The target is a bacterial DUF507 family protein.

Target sequence: MTRAYEEIIDFIAAGTTPKRVIAFQPSEEVKARVADLIHREKTNGLSSEESSELNQYLQLEHLMRLAKARARAHLADEQLH

Starting antibody Fv, numbered sequentially along each chain: VH: QVQLQESGPGLVKPSETLSLTCTVSGFSVSTNLLHWVRQAPGKGLEWLGVISFGGFTDYNTPFTSRLTISVDTSKNQFSLKLSSVTAADTAVYYCARLFLGALAHWGQGTLVTVSS VL: EIVLTQSPDFQSVTPKEKVTITCRASQSVSKYLHWYQQKPDQSPKLLIKHASFLQSGIPSRFSGSGSGTDFTLTINSLEAEDAATYYCQQNFGFPQTFGQGTKLEIK

Backbone model:
Amino acid sequence: MTRAYEEIIDFIAAGTTPKRVIAFQPSEEVKARVADLIHREKTNGLSSEESSELNQYLQLEHLMRLAKARARAHLADEQLH
Amino acid sequence: QVQLQESGPGLVKPSETLSLTCTVSGFSVSTNLLHWVRQAPGKGLEWLGVISFGGFTDYNTPFTSRLTISVDTSKNQFSLKLSSVTAADTAVYYCARLFLGALAHWGQGTLVTVSS
Amino acid sequence: EIVLTQSPDFQSVTPKEKVTITCRASQSVSKYLHWYQQKPDQSPKLLIKHASFLQSGIPSRFSGSGSGTDFTLTINSLEAEDAATYYCQQNFGFPQTFGQGTKLEIK
Repeated sequence: MTRAYEEIIDFIAAGTTPKRVIAFQPSEEVKARVADLIHREKTNGLSSEESSELNQYLQLEHLMRLAKARARAHLADEQLH
Repeated sequence: QVQLQESGPGLVKPSETLSLTCTVSGFSVSTNLLHWVRQAPGKGLEWLGVISFGGFTDYNTPFTSRLTISVDTSKNQFSLKLSSVTAADTAVYYCARLFLGALAHWGQGTLVTVSS
Repeated sequence: EIVLTQSPDFQSVTPKEKVTITCRASQSVSKYLHWYQQKPDQSPKLLIKHASFLQSGIPSRFSGSGSGTDFTLTINSLEAEDAATYYCQQNFGFPQTFGQGTKLEIK
């Protein structure tokens, strides 16, 4: 079971730090899966299940970008003592 | 069919709170990333903020002290409150939904005028 | 904050011409750059997502390219209905930002 968004869920579930959040990047396998889904959307090839997978991934990935911004702010606050 | 519709007063007095509601259909507010964007007359688009799953919000820096975005799952709505408004807050306000990575669905917009 | 600078601010164009609008980001946004069209008194309409992917229902004369900091929206064979203001938008960084807009008018 290797849906594109599961990697993000596993990262969160394992516990993390601000530095690890900032450094998080999807694996090459996930990048390739997402690129394939995006390409197939253009060619009218996504099932409803595939469209849901892509949307869930892109929403979580966006949330991770928001989390990275908060993690950077947290590290900046630590530098101010 | 996906639809978003803004509603609220079109006129707000300076120093008061601007309050808008976005009513949505075709998707659930509880499982989507939902945004507010505004546009002052004759000006460009300005991102205000987003509400995420579980009610997490992130607001554009100039608005962190004045903006509240909230969701009402029972009515399938999300809302904007902007306190202490001035003439600079006069704008068309849009609600929008992130879908497949971009703001694919928009309300029709509602003009809010802050009269001096 | 990531600033998006569009060029040109304004362009008067003849139908059937090819139009190119650029968007430059002050720092890399990877492929998280999207294009919107807005006609007077209307909501923005998504045209291109992730730099180059045409949104469903958008005519094929629209295309996008680029990654990182330099992005281009192209309208191949402009039509009268394409008179509008065009915005780029990034959602890579925080806050999300829009370019200042490019207004296209028909000669």

Every structure and every effect on binding described here is a computational prediction, not a measurement.

The first mutant combines heavy F53I, D58Q and F99Y with light Y32W, and as a result predicted affinity decreases. In the starting design, heavy Phe53 and Asp58 (CDR-H2) meet target Gln59 and Arg70, heavy Phe99 (CDR-H3) rests on target Asn55, and light Tyr32 (CDR-L1) hydrogen-bonds to target Glu61. The mutant cannot be placed reliably, so no single substitution can be blamed. The starting design remains the parent, the best design so far and the basis for the next mutant.

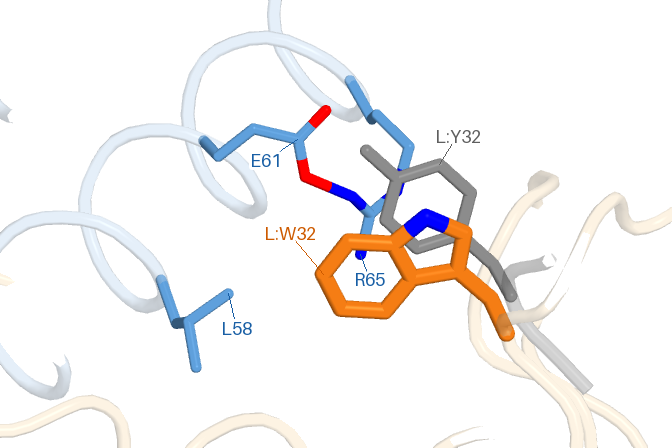
Light Y32W near target Leu58, Glu61 and Arg65, with the old side chain gray, the new one orange and target residues blue. Dashes in these pictures mark polar contacts in a single prediction; the description keeps to bonds found in a majority of the models.

The light N91Y mutant shows far poorer predicted binding. In CDR-L3, light Asn91 lies against target His62 and makes a backbone hydrogen bond to target Arg65. A tyrosine ring may be too bulky here, though there is no trustworthy pose to confirm it.

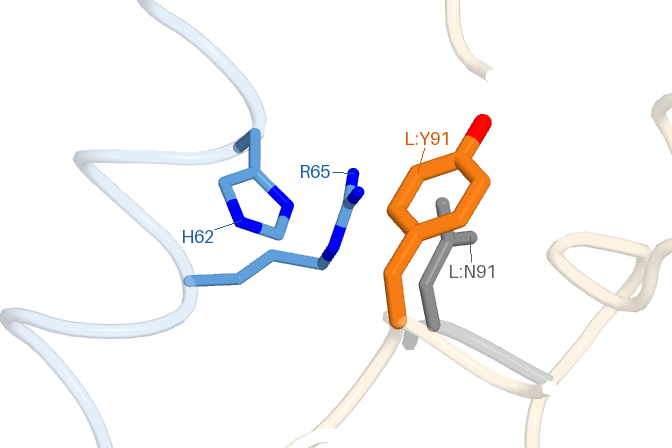
Light N91Y beside target His62 and Arg65.

The heavy L98Y mutant is predicted to bind the target better. In CDR-H3, leucine touches target Gln59 and His62, whereas tyrosine packs against target Leu58 and Gln59 and hydrogen-bonds to the Leu58 backbone. Its longer reach and hydroxyl plausibly suit this helix, although contacts also shift elsewhere. This mutant becomes the parent.

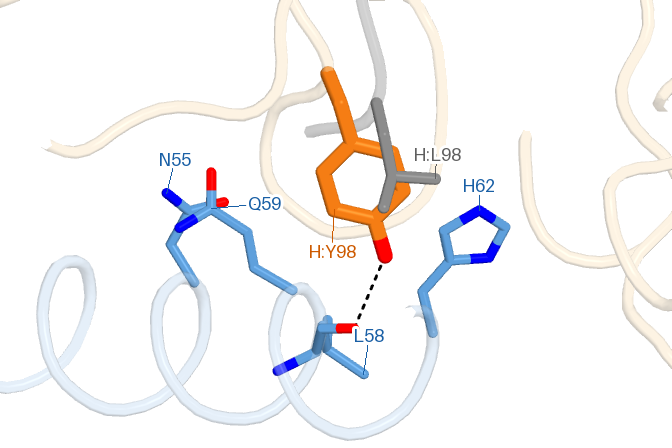
Heavy L98Y with target Asn55, Leu58, Gln59 and His62.

What heavy N32V, F53N, F99L and L100E together produce is much weaker predicted binding. In the parent, heavy Asn32 (CDR-H1) only grazes the target, but heavy Phe53 covers target Gln59, Leu60 and Leu63, while heavy Phe99 and Leu100 (CDR-H3) between them cover target Leu54 and Asn55. No dependable pose emerges. Putting polar or charged groups against leucines is a likely cost, but no substitution is tested alone.

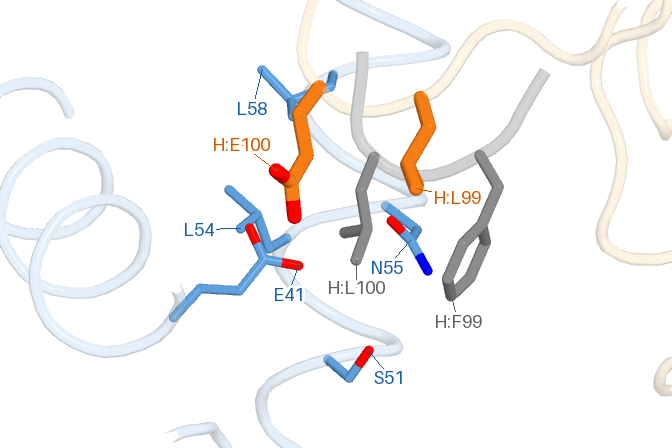
Heavy L100E and F99L near target Leu54, Asn55 and Leu58.

If light F53S is engineered into the parent, the target is expected to find it a looser partner. The CDR-L2 phenylalanine lies across target Glu41 and Lys42, and serine trades that packing for a hydrogen bond to the lysine. Charged side chains have nonpolar stems, and covering them seems worth more here than the new bond.

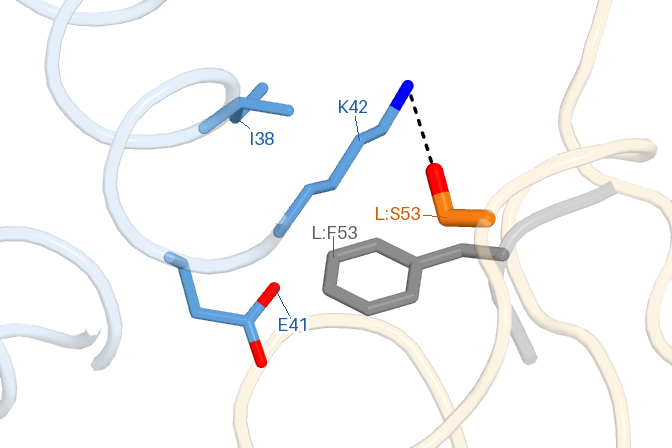
Light F53S with target Ile38, Glu41 and Lys42.

The computed verdict on heavy L33T is reduced binding. This CDR-H1 leucine packs against target Gln59 and Leu63. Threonine keeps the backbone hydrogen bond to target Gln59 and adds another bond to it, but gives up the packing, and heavy Ser52 and Phe53 also lose target Leu63. Again, a polar contact appears to be poor compensation for nonpolar coverage.

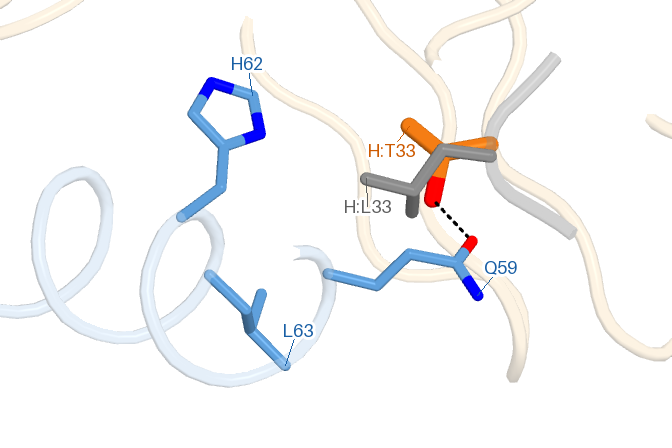
Heavy L33T with target Gln59, His62 and Leu63.

As a result of heavy S52F, modelled affinity increases. The CDR-H2 serine touches only target Leu63, while phenylalanine spans target His62, Leu63 and Leu66. Heavy Leu33 and Phe53 lose contact with target Leu63, but light Phe94 gains target His62 and Arg65. The ring probably buries more of this leucine-rich helix face, and it is carried forward.

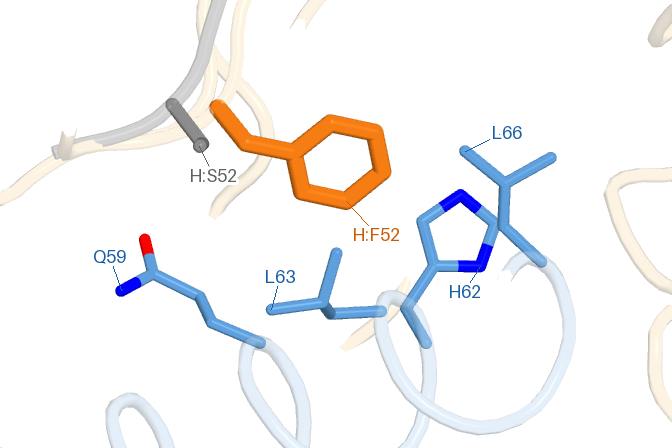
Heavy S52F with target His62, Leu63 and Leu66.

The mutant with heavy Y98V and L100W plus light Y32E and K49R shows far poorer predicted binding. Its position on the target is uncertain, so only the old contacts offer clues. Valine cannot supply tyrosine's hydrogen bond to target Leu58, tryptophan may crowd target Leu54, and glutamate may repel target Glu61. Arginine at least keeps the charge with which light Lys49, a framework residue, pairs with target Glu41.

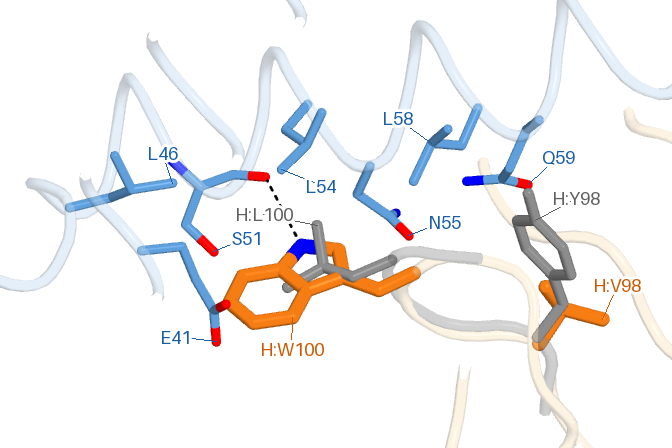
Heavy L100W and Y98V near target Leu54, Asn55, Leu58 and Gln59.

The heavy Y98L mutant binds about as well as the parent, by prediction. The restored leucine loses the hydrogen bond to target Leu58 and only brushes target Asn55 and Gln59. The contacts do not explain why this costs so little, though heavy Phe52 may compensate. The parent keeps its tyrosine.

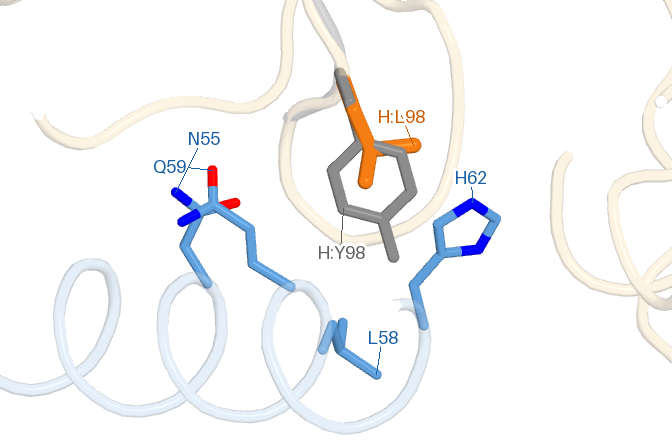
Heavy Y98L with target Asn55, Leu58, Gln59 and His62.

What heavy L33F produces is tighter predicted binding. Phenylalanine retains leucine's contacts with target Gln59 and His62 and extends to target Leu63, which heavy Phe53 also regains. Hydrogen bonds from heavy Thr57 to target Arg70 and from light Gln96 to target His62 disappear, so the fuller packing apparently outweighs them. This agrees with the threonine result, and the mutant becomes the parent.

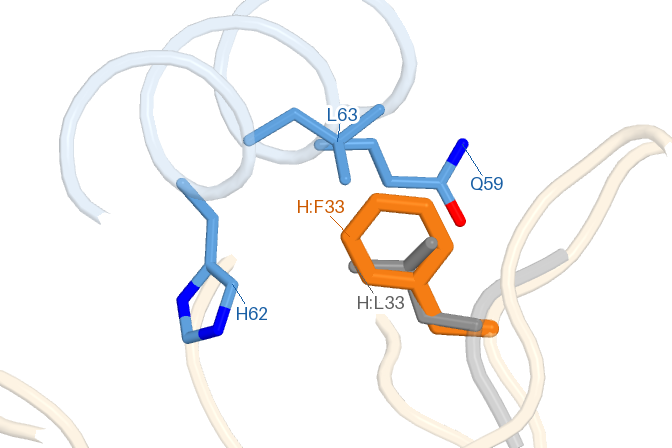
Heavy L33F with target Gln59, His62 and Leu63.

If heavy Y98L is engineered into this new parent, the target is predicted to find it a much looser partner. Leucine touches target His62 instead of Leu58 and Gln59. The disturbance spreads: heavy Phe33 loses its backbone hydrogen bond to target Gln59, heavy Phe53 leaves the same residue, and heavy Phe52 leaves target His62. The two parents given this substitution differ only at heavy position 33, which suggests that a ring there relies on heavy Tyr98 to sit well.

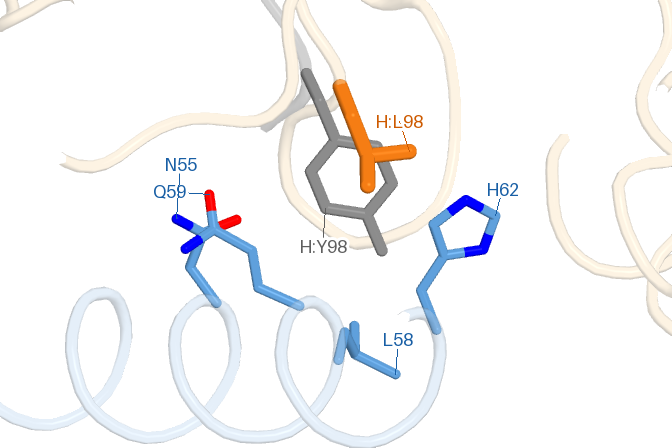
Heavy Y98L among target Asn55, Leu58, Gln59 and His62.

The computed verdict on light F92N is essentially unchanged binding. In CDR-L3, phenylalanine packs against target Arg65 and makes a backbone hydrogen bond to it, while asparagine holds the same residue by hydrogen bonding alone. Arginine offers both a nonpolar stem and a polar tip, so either partner may serve. The parent keeps phenylalanine.

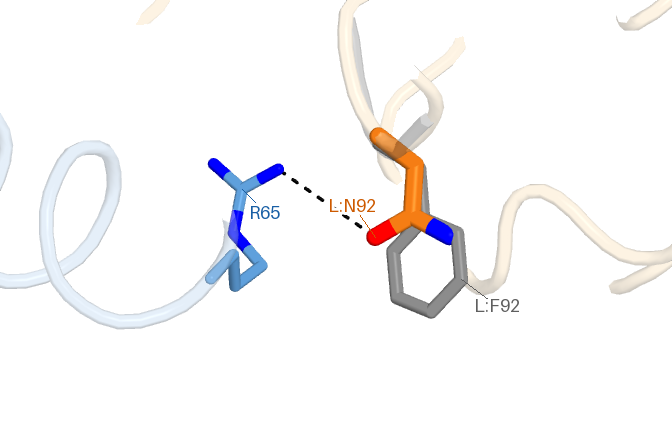
Light F92N beside target Arg65.

As a result of heavy F33W and Y98T with light F53S and F94L, predicted affinity decreases sharply. Heavy Trp33 reaches target Leu66 but lacks the backbone hydrogen bond to target Gln59. Heavy Thr98 lets go of target Leu58 and Gln59, light Ser53 scarcely reaches target Ile38 and Lys42, and light Leu94 (CDR-L3) retains only target Leu66. Earlier single substitutions make the losses of heavy Tyr98 and light Phe53 reasonable suspects.

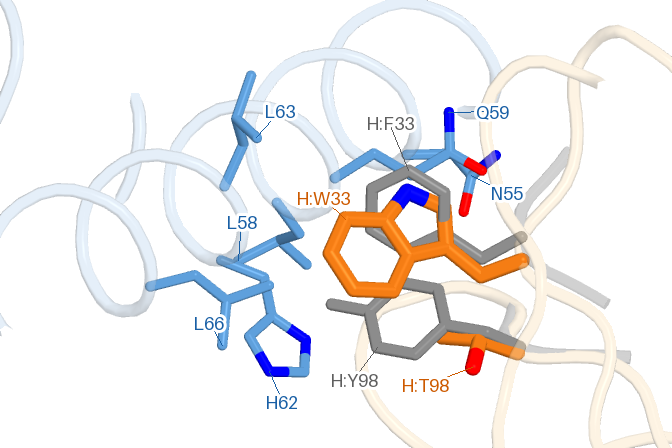
Heavy F33W and Y98T with target Leu58, Gln59, His62, Leu63 and Leu66.

The mutant with heavy F33W, F52M and F56L plus light F94S shows better predicted binding. With heavy Tyr98 present, heavy Trp33 keeps the backbone hydrogen bond and packs against target Gln59, His62 and Leu63. Heavy Met52 touches only target Leu66, heavy Leu56 (CDR-H2) and light Ser94 hardly meet the target, and light Asn91 gains a backbone hydrogen bond to target His62. Smaller neighbours may make room for tryptophan, but the contacts do not fully explain the gain. All four substitutions are carried forward, with no way to divide the credit.

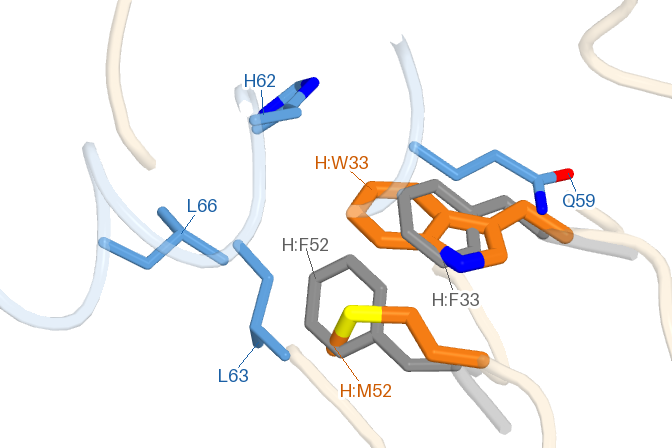
Heavy F33W and F52M with target Gln59, His62, Leu63 and Leu66.

The mutant with heavy F99Y plus light K49H, F53Q and S94V is predicted to bind worse. Light His49 exchanges the salt bridge with target Glu41 for a hydrogen bond to target Lys42, and light Gln53 gives up most of the ring's packing. Heavy Tyr99 and light Val94 contact the target much as their predecessors do, so the cost probably arises around target Glu41. The parent stands.

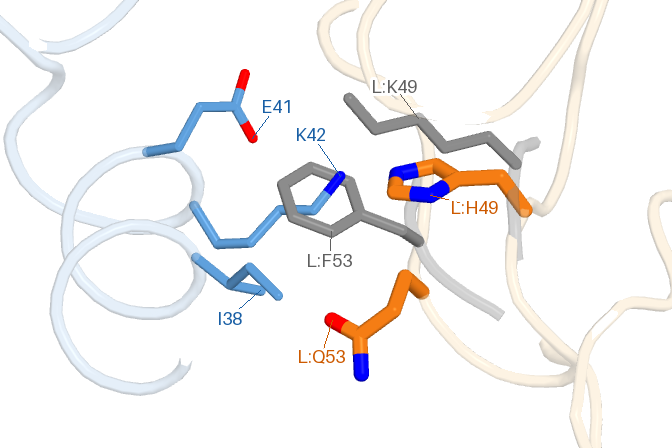
Light F53Q and K49H with target Ile38, Glu41 and Lys42.

The best design of the series carries heavy L33W, S52M, F56L and L98Y with light F94S, and is predicted to bind far better than the start, with a confidently modelled interface.

Its sequence: VH: QVQLQESGPGLVKPSETLSLTCTVSGFSVSTNWLHWVRQAPGKGLEWLGVIMFGGLTDYNTPFTSRLTISVDTSKNQFSLKLSSVTAADTAVYYCARYFLGALAHWGQGTLVTVSS VL: EIVLTQSPDFQSVTPKEKVTITCRASQSVSKYLHWYQQKPDQSPKLLIKHASFLQSGIPSRFSGSGSGTDFTLTINSLEAEDAATYYCQQNFGSPQTFGQGTKLEIK

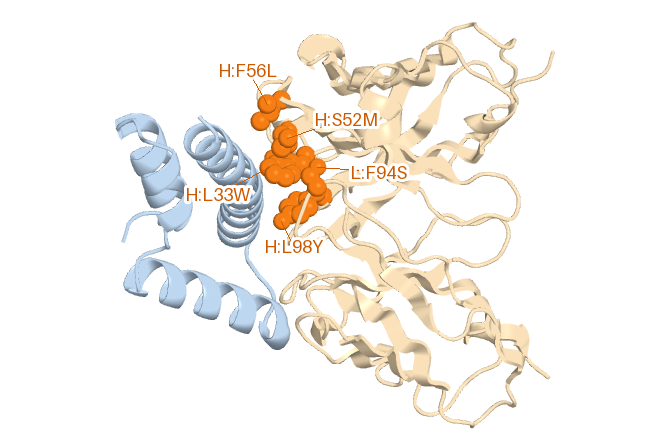
The whole final complex, with the target pale blue, the binder pale orange and side chains that differ from the start as orange spheres.

Against this target, the predictions favor broad packing along the helical surface from Leu54 to Leu66. They prefer an aromatic residue at heavy 33, over target Gln59, His62 and Leu63, paired with heavy Tyr98 reaching the backbone of target Leu58. Heavy 52 suits a sizeable nonpolar side chain that reaches target Leu66. Heavy Phe53, Phe99 and Leu100 complete this surface, although none is varied alone.

On the light chain, the predictions favor a ring at 53 over target Glu41 and Lys42, a compact Asn91, and probably the Lys49 salt bridge, while 92 accepts phenylalanine or asparagine. They argue against tyrosine at light 91, against trading packing for small polar side chains at heavy 33 or light 53, and against removing heavy Tyr98 once heavy 33 is aromatic.